How does a nanobody grip a patch that mixes greasy side chains with charges and a flexible tail? That is the problem posed by the molybdopterin synthase sulfur carrier subunit from Hyphomicrobiales. Its strands present aromatic and aliphatic groups, with charged residues nearby that are costly to pull out of water.

The target sequence is: MKIIFFAKIREIIGKEEENIAFPENVRTVNDMLSFLKEYNKIYYNVFENYDFLIACDEELVDMDYNISKTKEIAIFPPVTGG

The starting nanobody is: QVQLQESGGGLVQPGGSLRLSCAASGDISIFNMMGWYRQSPGKQRELVATIIIEAGKEHVYSVKGRFTISRENAKNAWYLQMNSLKPEDTGVYYCHAEDESGESSWGQGTQVTVSS

Here is the predicted structure of the unmutated complex.
């Protein structure tokens, strides 16, 4: 699984992309976020303290989206109204 | 400060199509992110499509299947093509852009109403 980071999220994480092999029990976006939080303290900080949006294979998705067929995930911040 | 103005909103029947335009007062090549948000009645504003420029590469993300974002740098504009419209797509649509310093620009919004 390839994960791409943009904007503020990329700056905090310190890299443009990450390649991770998820266990078979990681099936949804929520499962992936939980796995990443345990994987690295930087991911824990980003996902607990910053707002973000997720796209899977160019599609904007919600937290219960199934990622078992996903090849590429993008994570980037939302734009606030101000 | 670049100013943005939406156009192309209106009343449309379910199953219909609309094309929204965002016209910028200046050169849009300064933007790292360009997009469209909508605010439906009683809901928070949500992203429906975006173009992200990173290291000279264009990345396009959108909600599934019915909405397509595109841009024309020569016209200082980007667009949202909306097909197979449903009543749930009713709301105010805003164009948005962000430059490399993180400065945001928003349009004033254009109403889209999908109703028979």
């Amino acid at each position: 699984m390839k994960i791409i980071f943009f904007a503020k999220i990329r700056e905090i994480i310190g890299k443009e992309e990450e390649n991770i092999a998820f266990p078979e029990n990681v099936r949804t976006v929520n499962d992936m976020l939980s796995f990443l939080k345990e994987y690295n303290k930087i991911y824990y900080n980003v996902f607990e303290n910053y707002d973000f949006l997720i796209a899977c294979d160019e599609e904007l998705v919600d937290m219960d989206y199934n990622i078992s067929k996903t090849k590429e995930i993008a994570i980037f911040p939302p734009v606030t109204g101000g | 400060q670049v100013q943005l103005q939406e156009s192309g909103g209106g009343l449309v029947q379910p199953g219909g199509s609309l094309r929204l335009s965002c016209a910028a007062s200046g050169d849009i090549s300064i933007f790292n992110m360009m997009g469209w948000y909508r605010q439906s009645p009683g809901k928070q504003r949500e992203l429906v499509a975006t173009i992200i420029i990173e290291a000279g590469k264009e990345h396009v993300y959108s909600v599934k299947g019915r909405f397509t974002i595109s841009r024309e740098n020569a016209k200082n504009a980007w667009y949202l093509q909306m097909n197979s419209l449903k009543p749930e797509d009713t709301g105010v649509y805003y164009c948005h852009a962000e430059d490399e310093s993180g400065e945001s620009s928003w349009g004033q919004g254009t109403q889209v109403t999908v109703s028979s």

Residues are numbered sequentially along each chain, without an antibody numbering scheme. Nothing here comes from a measurement; every structure and every effect on binding is predicted. Each design is compared with the current lead, the best so far.

## Valine at 33

How does M33V affect predicted binding? Hardly at all. The binder's Met33, in CDR1, only grazes the target's Val79, and the shorter valine makes no lasting contact. There seems to be little to lose here, and the starting design remains the lead.

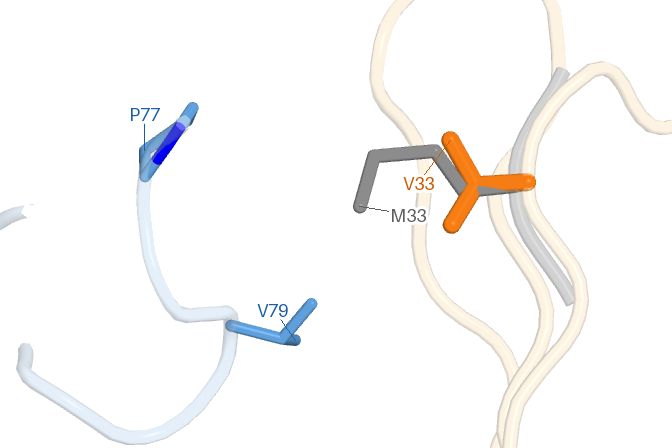
M33V is shown near Pro77 and Val79, with the old side chain gray, the new one orange and target residues blue. Here and below, any dashes link polar atoms that lie close in one sampled model; some don't hold up in repeat predictions, and the text doesn't count them.

## Positions 59 and 96

Would H59L with H96Y be a step backward? Yes, predicted binding worsens. Leu59 in CDR2 still rests against the target's Phe6, and Tyr96 in CDR3 against its Val79, as the histidines do. The binder's Glu54, however, stops packing against the target's Arg10. We cannot tell which mutation is responsible, and neither is kept.

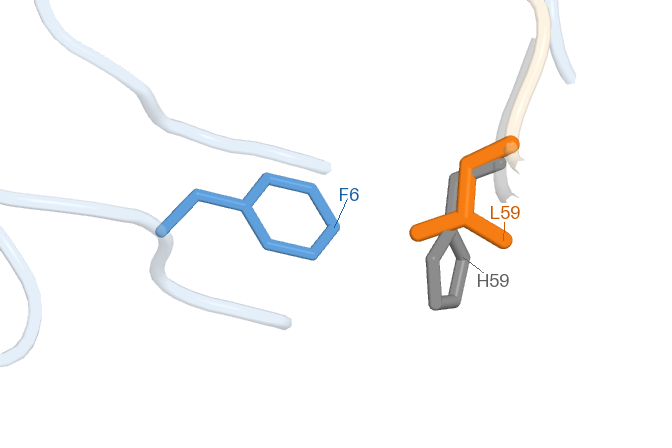
H59L is shown beside the target's Phe6.

## Tyrosine at 98

Does the E98Y variant hold the target more tightly? In the model, yes. Glu98 in CDR3 brushes the target's Val79, while Tyr98 has no stable contact, so contacts do not explain the gain. Removing a charge beside a greasy residue may help. This design becomes the current lead.

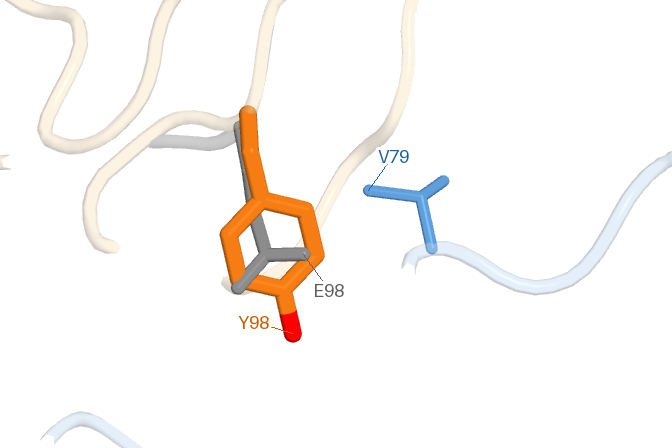
E98Y is shown near the target's Val79.

## Serine at 59

What does H59S do to binding? It is predicted to impair it. The binder's histidine ring lies against the target's Phe6, which little serine scarcely reaches. The lost cover over that aromatic ring probably accounts for the decline, and His59 stays.

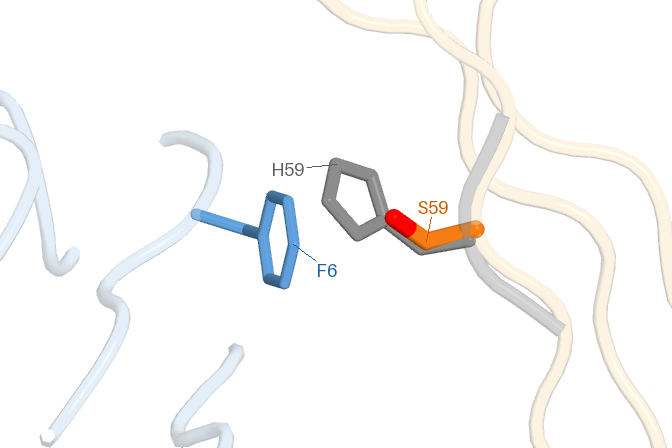
H59S is shown beside the target's Phe6.

## Positions 50 and 52

How favorable is binding with T50W and I52M? Far less so, by prediction. In the lead's CDR2, Thr50 skims the target's Phe76, while Ile52 packs against both Phe6 and Phe76. The variant has no reliable bound structure. Crowding by tryptophan and the loss of isoleucine's shape are both possible causes.

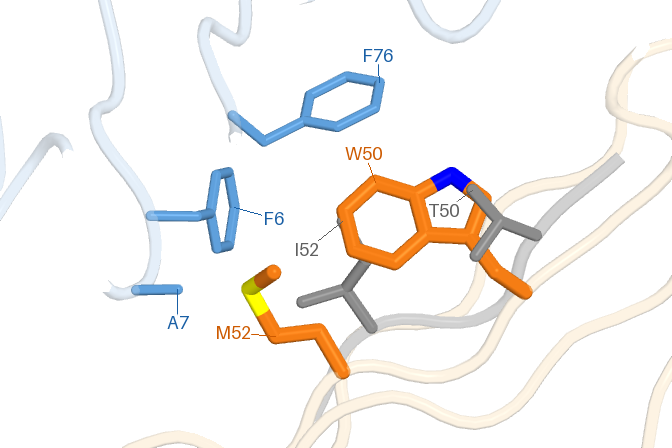
I52M and T50W are shown with the target's Phe6, Ala7 and Phe76.

## Phenylalanine at 96

Would H96F set the binder back? No, the prediction is more like standing still. Either ring packs against the target's Val79. The binder's Met33 now packs there too, and its Ser104 gains a hydrogen bond to the backbone of the target's Thr80. These additions bring no clear benefit, so the lead is unchanged.

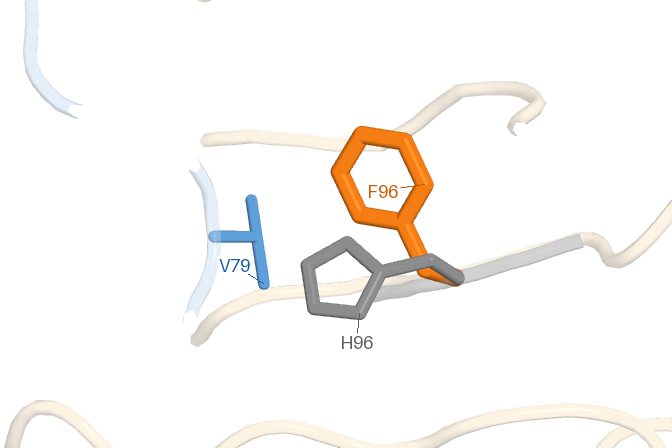
H96F is shown beside the target's Val79.

## Proline at 32

Does N32P tighten the grip? Seemingly not; the modelled grip stays similar. Neither asparagine nor proline at this CDR1 position keeps in touch with the target. The loop appears to tolerate proline's rigidity without profiting, and Asn32 stays.

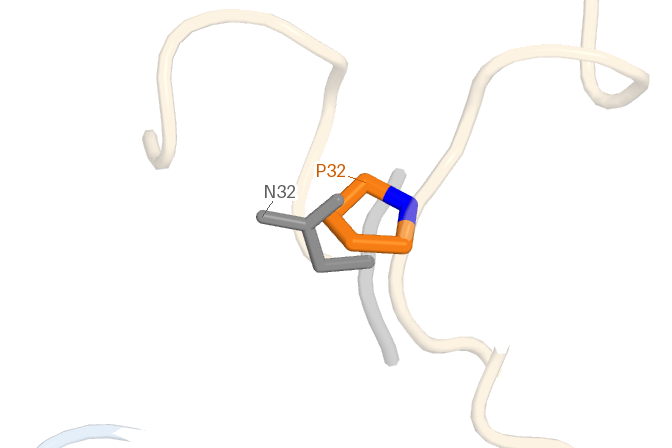
N32P is shown with no target residue close enough to draw.

## Positions 52 and 104

What do I52G and S104H do together? They severely impair predicted binding, and the complex cannot be modelled with confidence. Glycine removes the side chain that meets the target's Phe6 and Phe76, a plausible cause. But histidine also replaces a CDR3 serine at the edge of the target's Val79, so the effects cannot be separated.

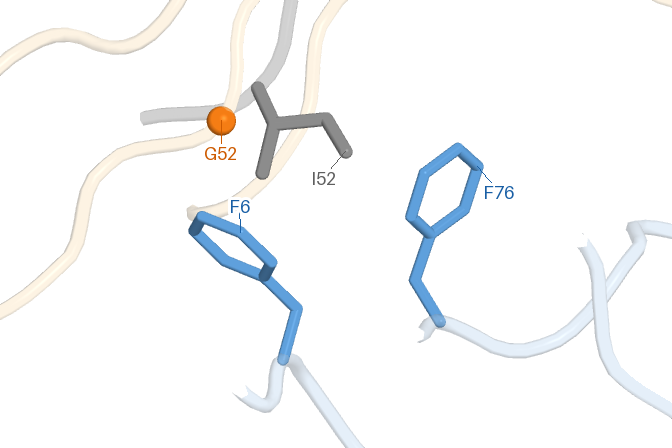
I52G is shown with the target's Phe6 and Phe76.

## Valine at 52

How does I52V affect the computed favorability of binding? It falls sharply. Valine, just one carbon smaller, keeps the contact with the target's Phe6 but loses Phe76. This mutation stands alone, so it suggests that being hydrophobic is not enough here: the side chain also needs reach.

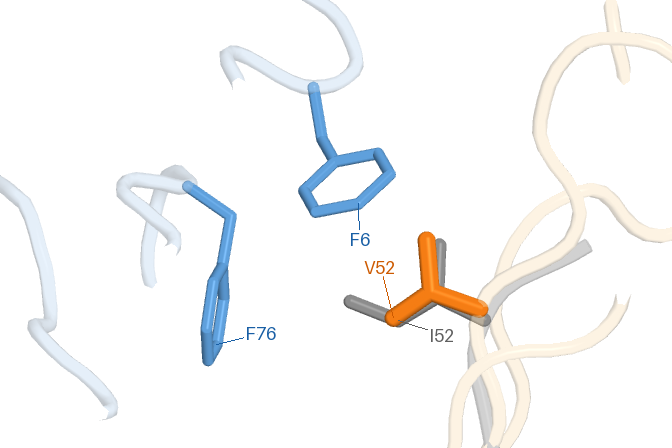
I52V is shown with the target's Phe6 and Phe76.

## Another pair at 52 and 104

Would I52E with S104N be a step backward? Yes, a large one in the model, leaving no trustworthy binding arrangement. Glutamate puts a charge where isoleucine meets the target's Phe6 and Phe76, and burying it is probably costly. Asparagine's share of the loss, near the target's Val79, is unknown.

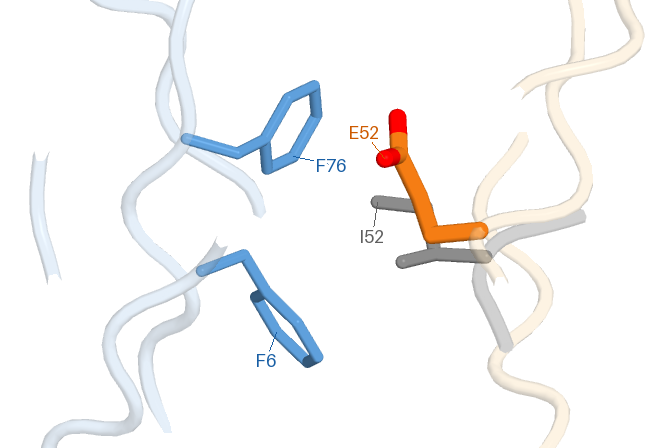
I52E is shown with the target's Phe6 and Phe76.

## Positions 50 and 96

Do T50I and H96F give a firmer hold? The prediction says yes. Ile50 packs against the target's Phe76, which threonine only skims, while Phe96 takes over histidine's contact with Val79. Isoleucine keeps threonine's branching and replaces its hydroxyl with hydrocarbon, which should suit an aromatic neighbor. Since H96F alone changes little on the same lead, the gain likely needs Ile50, alone or in partnership. Both mutations join Tyr98 in the current lead.

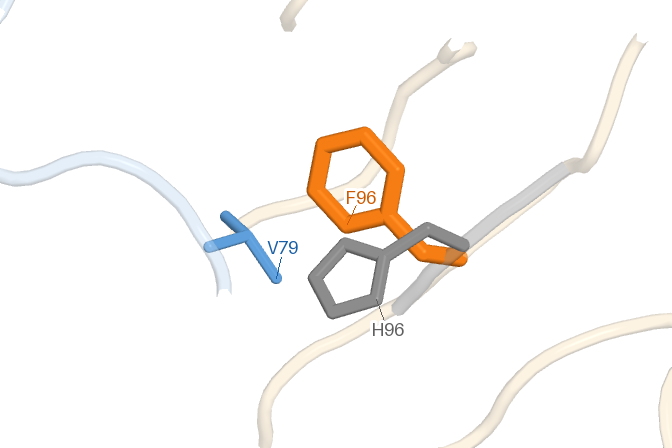
H96F is shown with the target's Val79.

## Positions 54 and 96

What do E54D and F96H do to binding? They leave it about unchanged in the model. In CDR2, the shorter Asp54 keeps the salt bridge to the target's Arg10 and the contact with Phe6, though it no longer packs against Arg10. His96 still meets Val79, but the binder's Tyr37 loses its hydrogen bond to that residue's backbone. The two effects could offset each other, and neither mutation is kept.

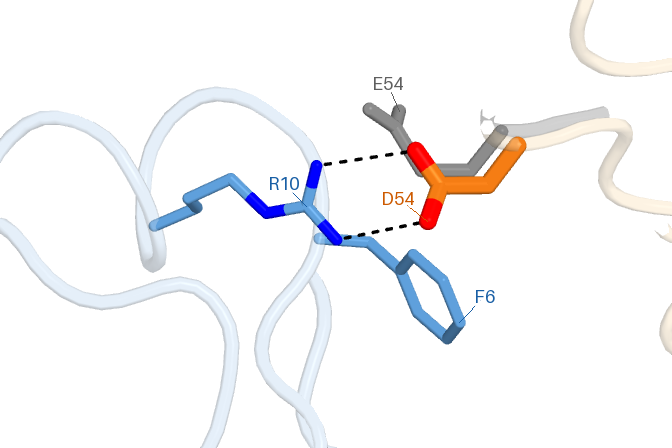
E54D is shown with the target's Phe6 and Arg10.

## Methionine at 98

Would Y98M be a step backward? No, it is a predicted step forward. In the current lead, Tyr98 now packs against the target's Val79, and Met98 does likewise. The contacts leave the gain unexplained, though a flexible nonpolar chain may fit the tail more easily than a rigid ring. Met98 is carried forward with Ile50 and Phe96.

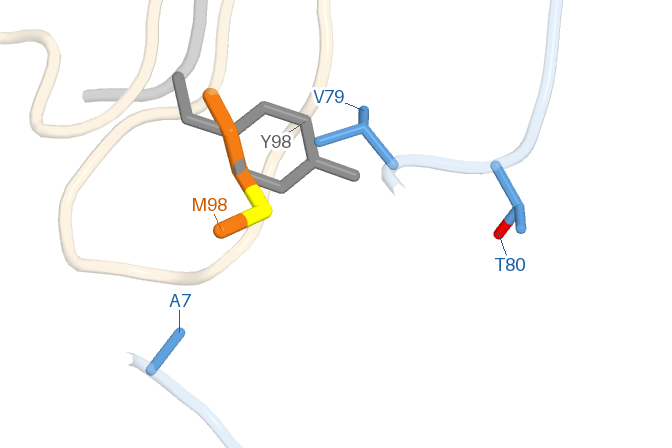
Y98M is shown with the target's Ala7, Val79 and Thr80.

## Positions 52 and 54

Does a variant with I52F and E54H hold on more tightly? Seemingly not; its modelled grip loosens. Phe52 still meets the target's Phe6 and Phe76. His54 packs against and hydrogen-bonds to Arg10 and Glu16, removing a repulsion with Glu16 but giving up the Arg10 salt bridge and the Phe6 contact. The binder's Tyr37 gains packing on the target's Val79, while Met98 loses it and Ser104 loses its bond to Thr80. Either mutation could be the cause, and the lead stands.

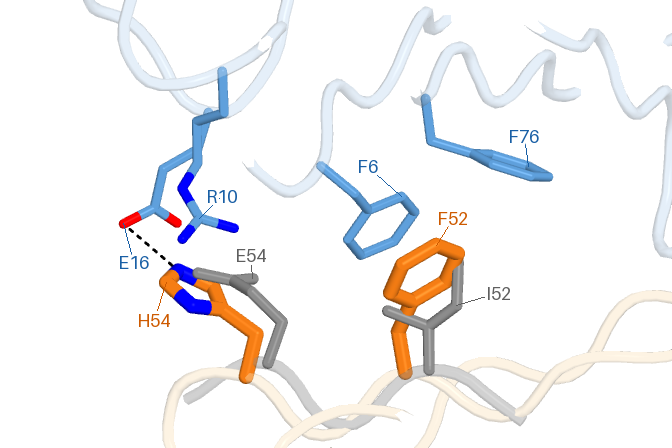
E54H and I52F are shown with the target's Phe6, Arg10, Glu16 and Phe76.

## Leucine at 50

How does I50L affect the favorability of binding? It is predicted to go down. Both isomers pack against the target's Phe76, but the binder's framework Tyr61 loses contact with the target's Asp57. Moving the branch point may shift how the surfaces sit together, and Ile50 stays.

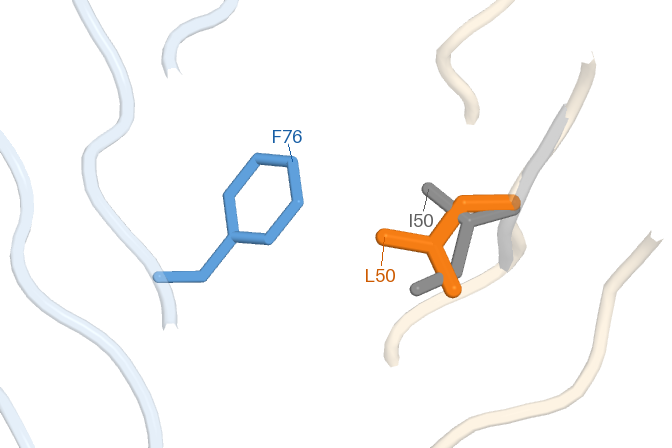
I50L is shown beside the target's Phe76.

## Leucine at 33

Would M33L cost anything? Yes, computed binding worsens. The binder's Met33 now lightly touches the target's Phe6, Ala7, Phe76, Pro77 and Val79, whereas leucine brushes only Val79. The binder's Trp106 also loses the target's Thr80. Valine's earlier neutrality comes from a lead where Met33 touches less, so methionine's value may depend on its surroundings. It stays.

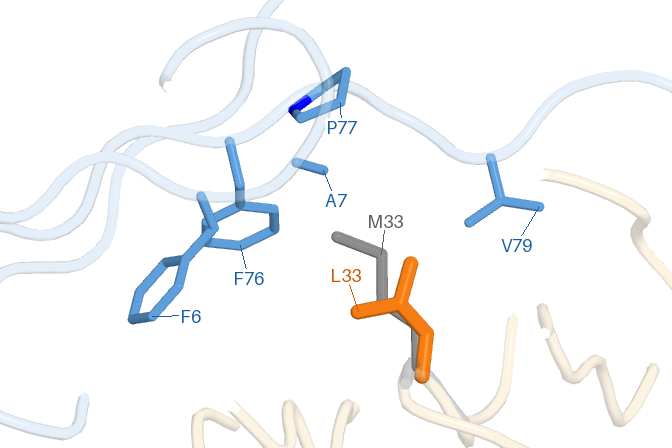
M33L is shown with the target's Phe6, Ala7, Phe76, Pro77 and Val79.

## Valine at 52, beside Ile50

Does I52V strengthen the hold in this newer lead? No, the predicted grip weakens, though less drastically than before. Valine again keeps the target's Phe6 and loses Phe76, and the binder's Tyr61 slips off Asp57. Ile50 may cushion the loss by covering Phe76, but Ile52 stays.

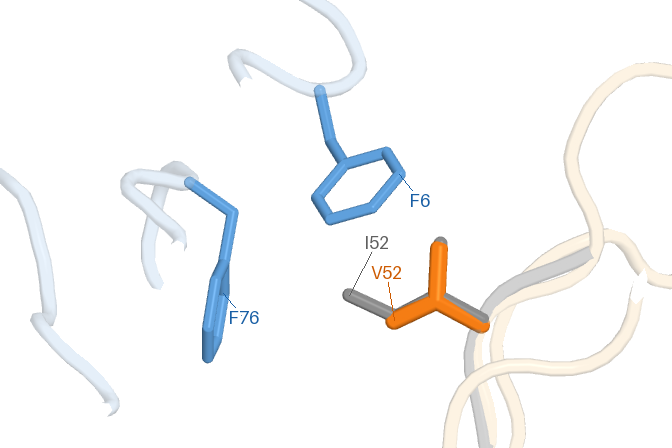
I52V is shown near the target's Phe6 and Phe76.

## Histidine at 96

What does F96H do on its own? It impairs predicted binding. Histidine still packs against the target's Val79, and the binder's Tyr37 and Val63 gain packing on Val79 and Leu60, respectively. However, Met98 loses Val79, and Tyr37 and Ser104 lose their hydrogen bonds to the tail's backbone. Phenylalanine, dispensable in earlier comparisons, seems to help organize this region once Met98 is present.

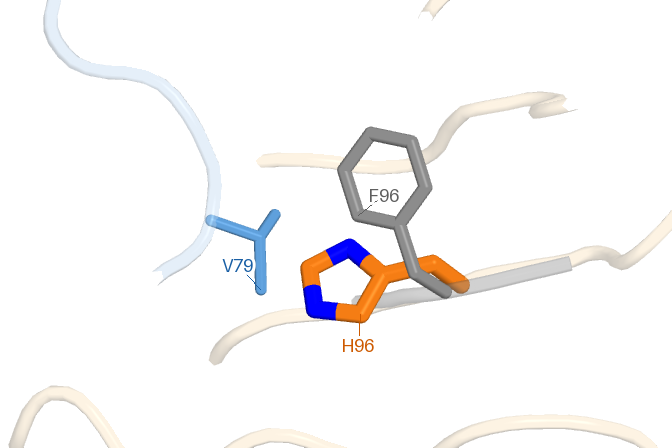
F96H is shown near the target's Val79.

## What this target wants

The best design carries T50I, H96F and E98M. Its interface is modelled with confidence, and it is predicted to bind far better than the start.

Its sequence is: QVQLQESGGGLVQPGGSLRLSCAASGDISIFNMMGWYRQSPGKQRELVAIIIIEAGKEHVYSVKGRFTISRENAKNAWYLQMNSLKPEDTGVYYCFAMDESGESSWGQGTQVTVSS

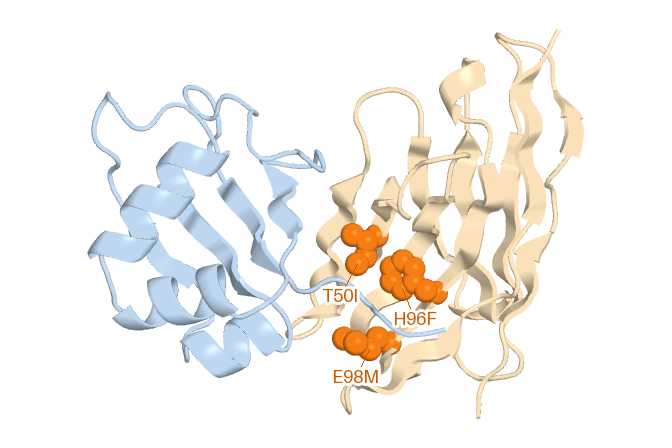
The final complex shows the target in pale blue, the binder in pale orange and the side chains that differ from the start as orange spheres.

The predictions favor closely fitted hydrophobic cover for the target's Phe6 and Phe76: isoleucine at binder positions 50 and 52, with histidine's ring at 59. An acid at 54 pairs with the target's Arg10. Around the target's Val79, they favor Phe96 and Met98 together, with Met33 nearby and Trp106 lying along the tail. The binder's Tyr37 and Ser104 hydrogen-bond to the tail's backbone.

The framework also carries the interface, although these designs never vary it. Leu47 and Tyr61 cover the patch around the target's Leu60, Ser62 bonds backbone to backbone with Glu58 and Leu60, and Lys64 rests against Glu59.

Above all, the predictions argue against shortening Ile52. They also disfavor serine at 59, leucine at 33 or 50, and histidine at 96 beside Met98. Tryptophan at 50 and a charge at 52 are suspect, but appear only in paired mutations. On this surface, modelled binding appears to depend on side-chain shape as well as greasiness.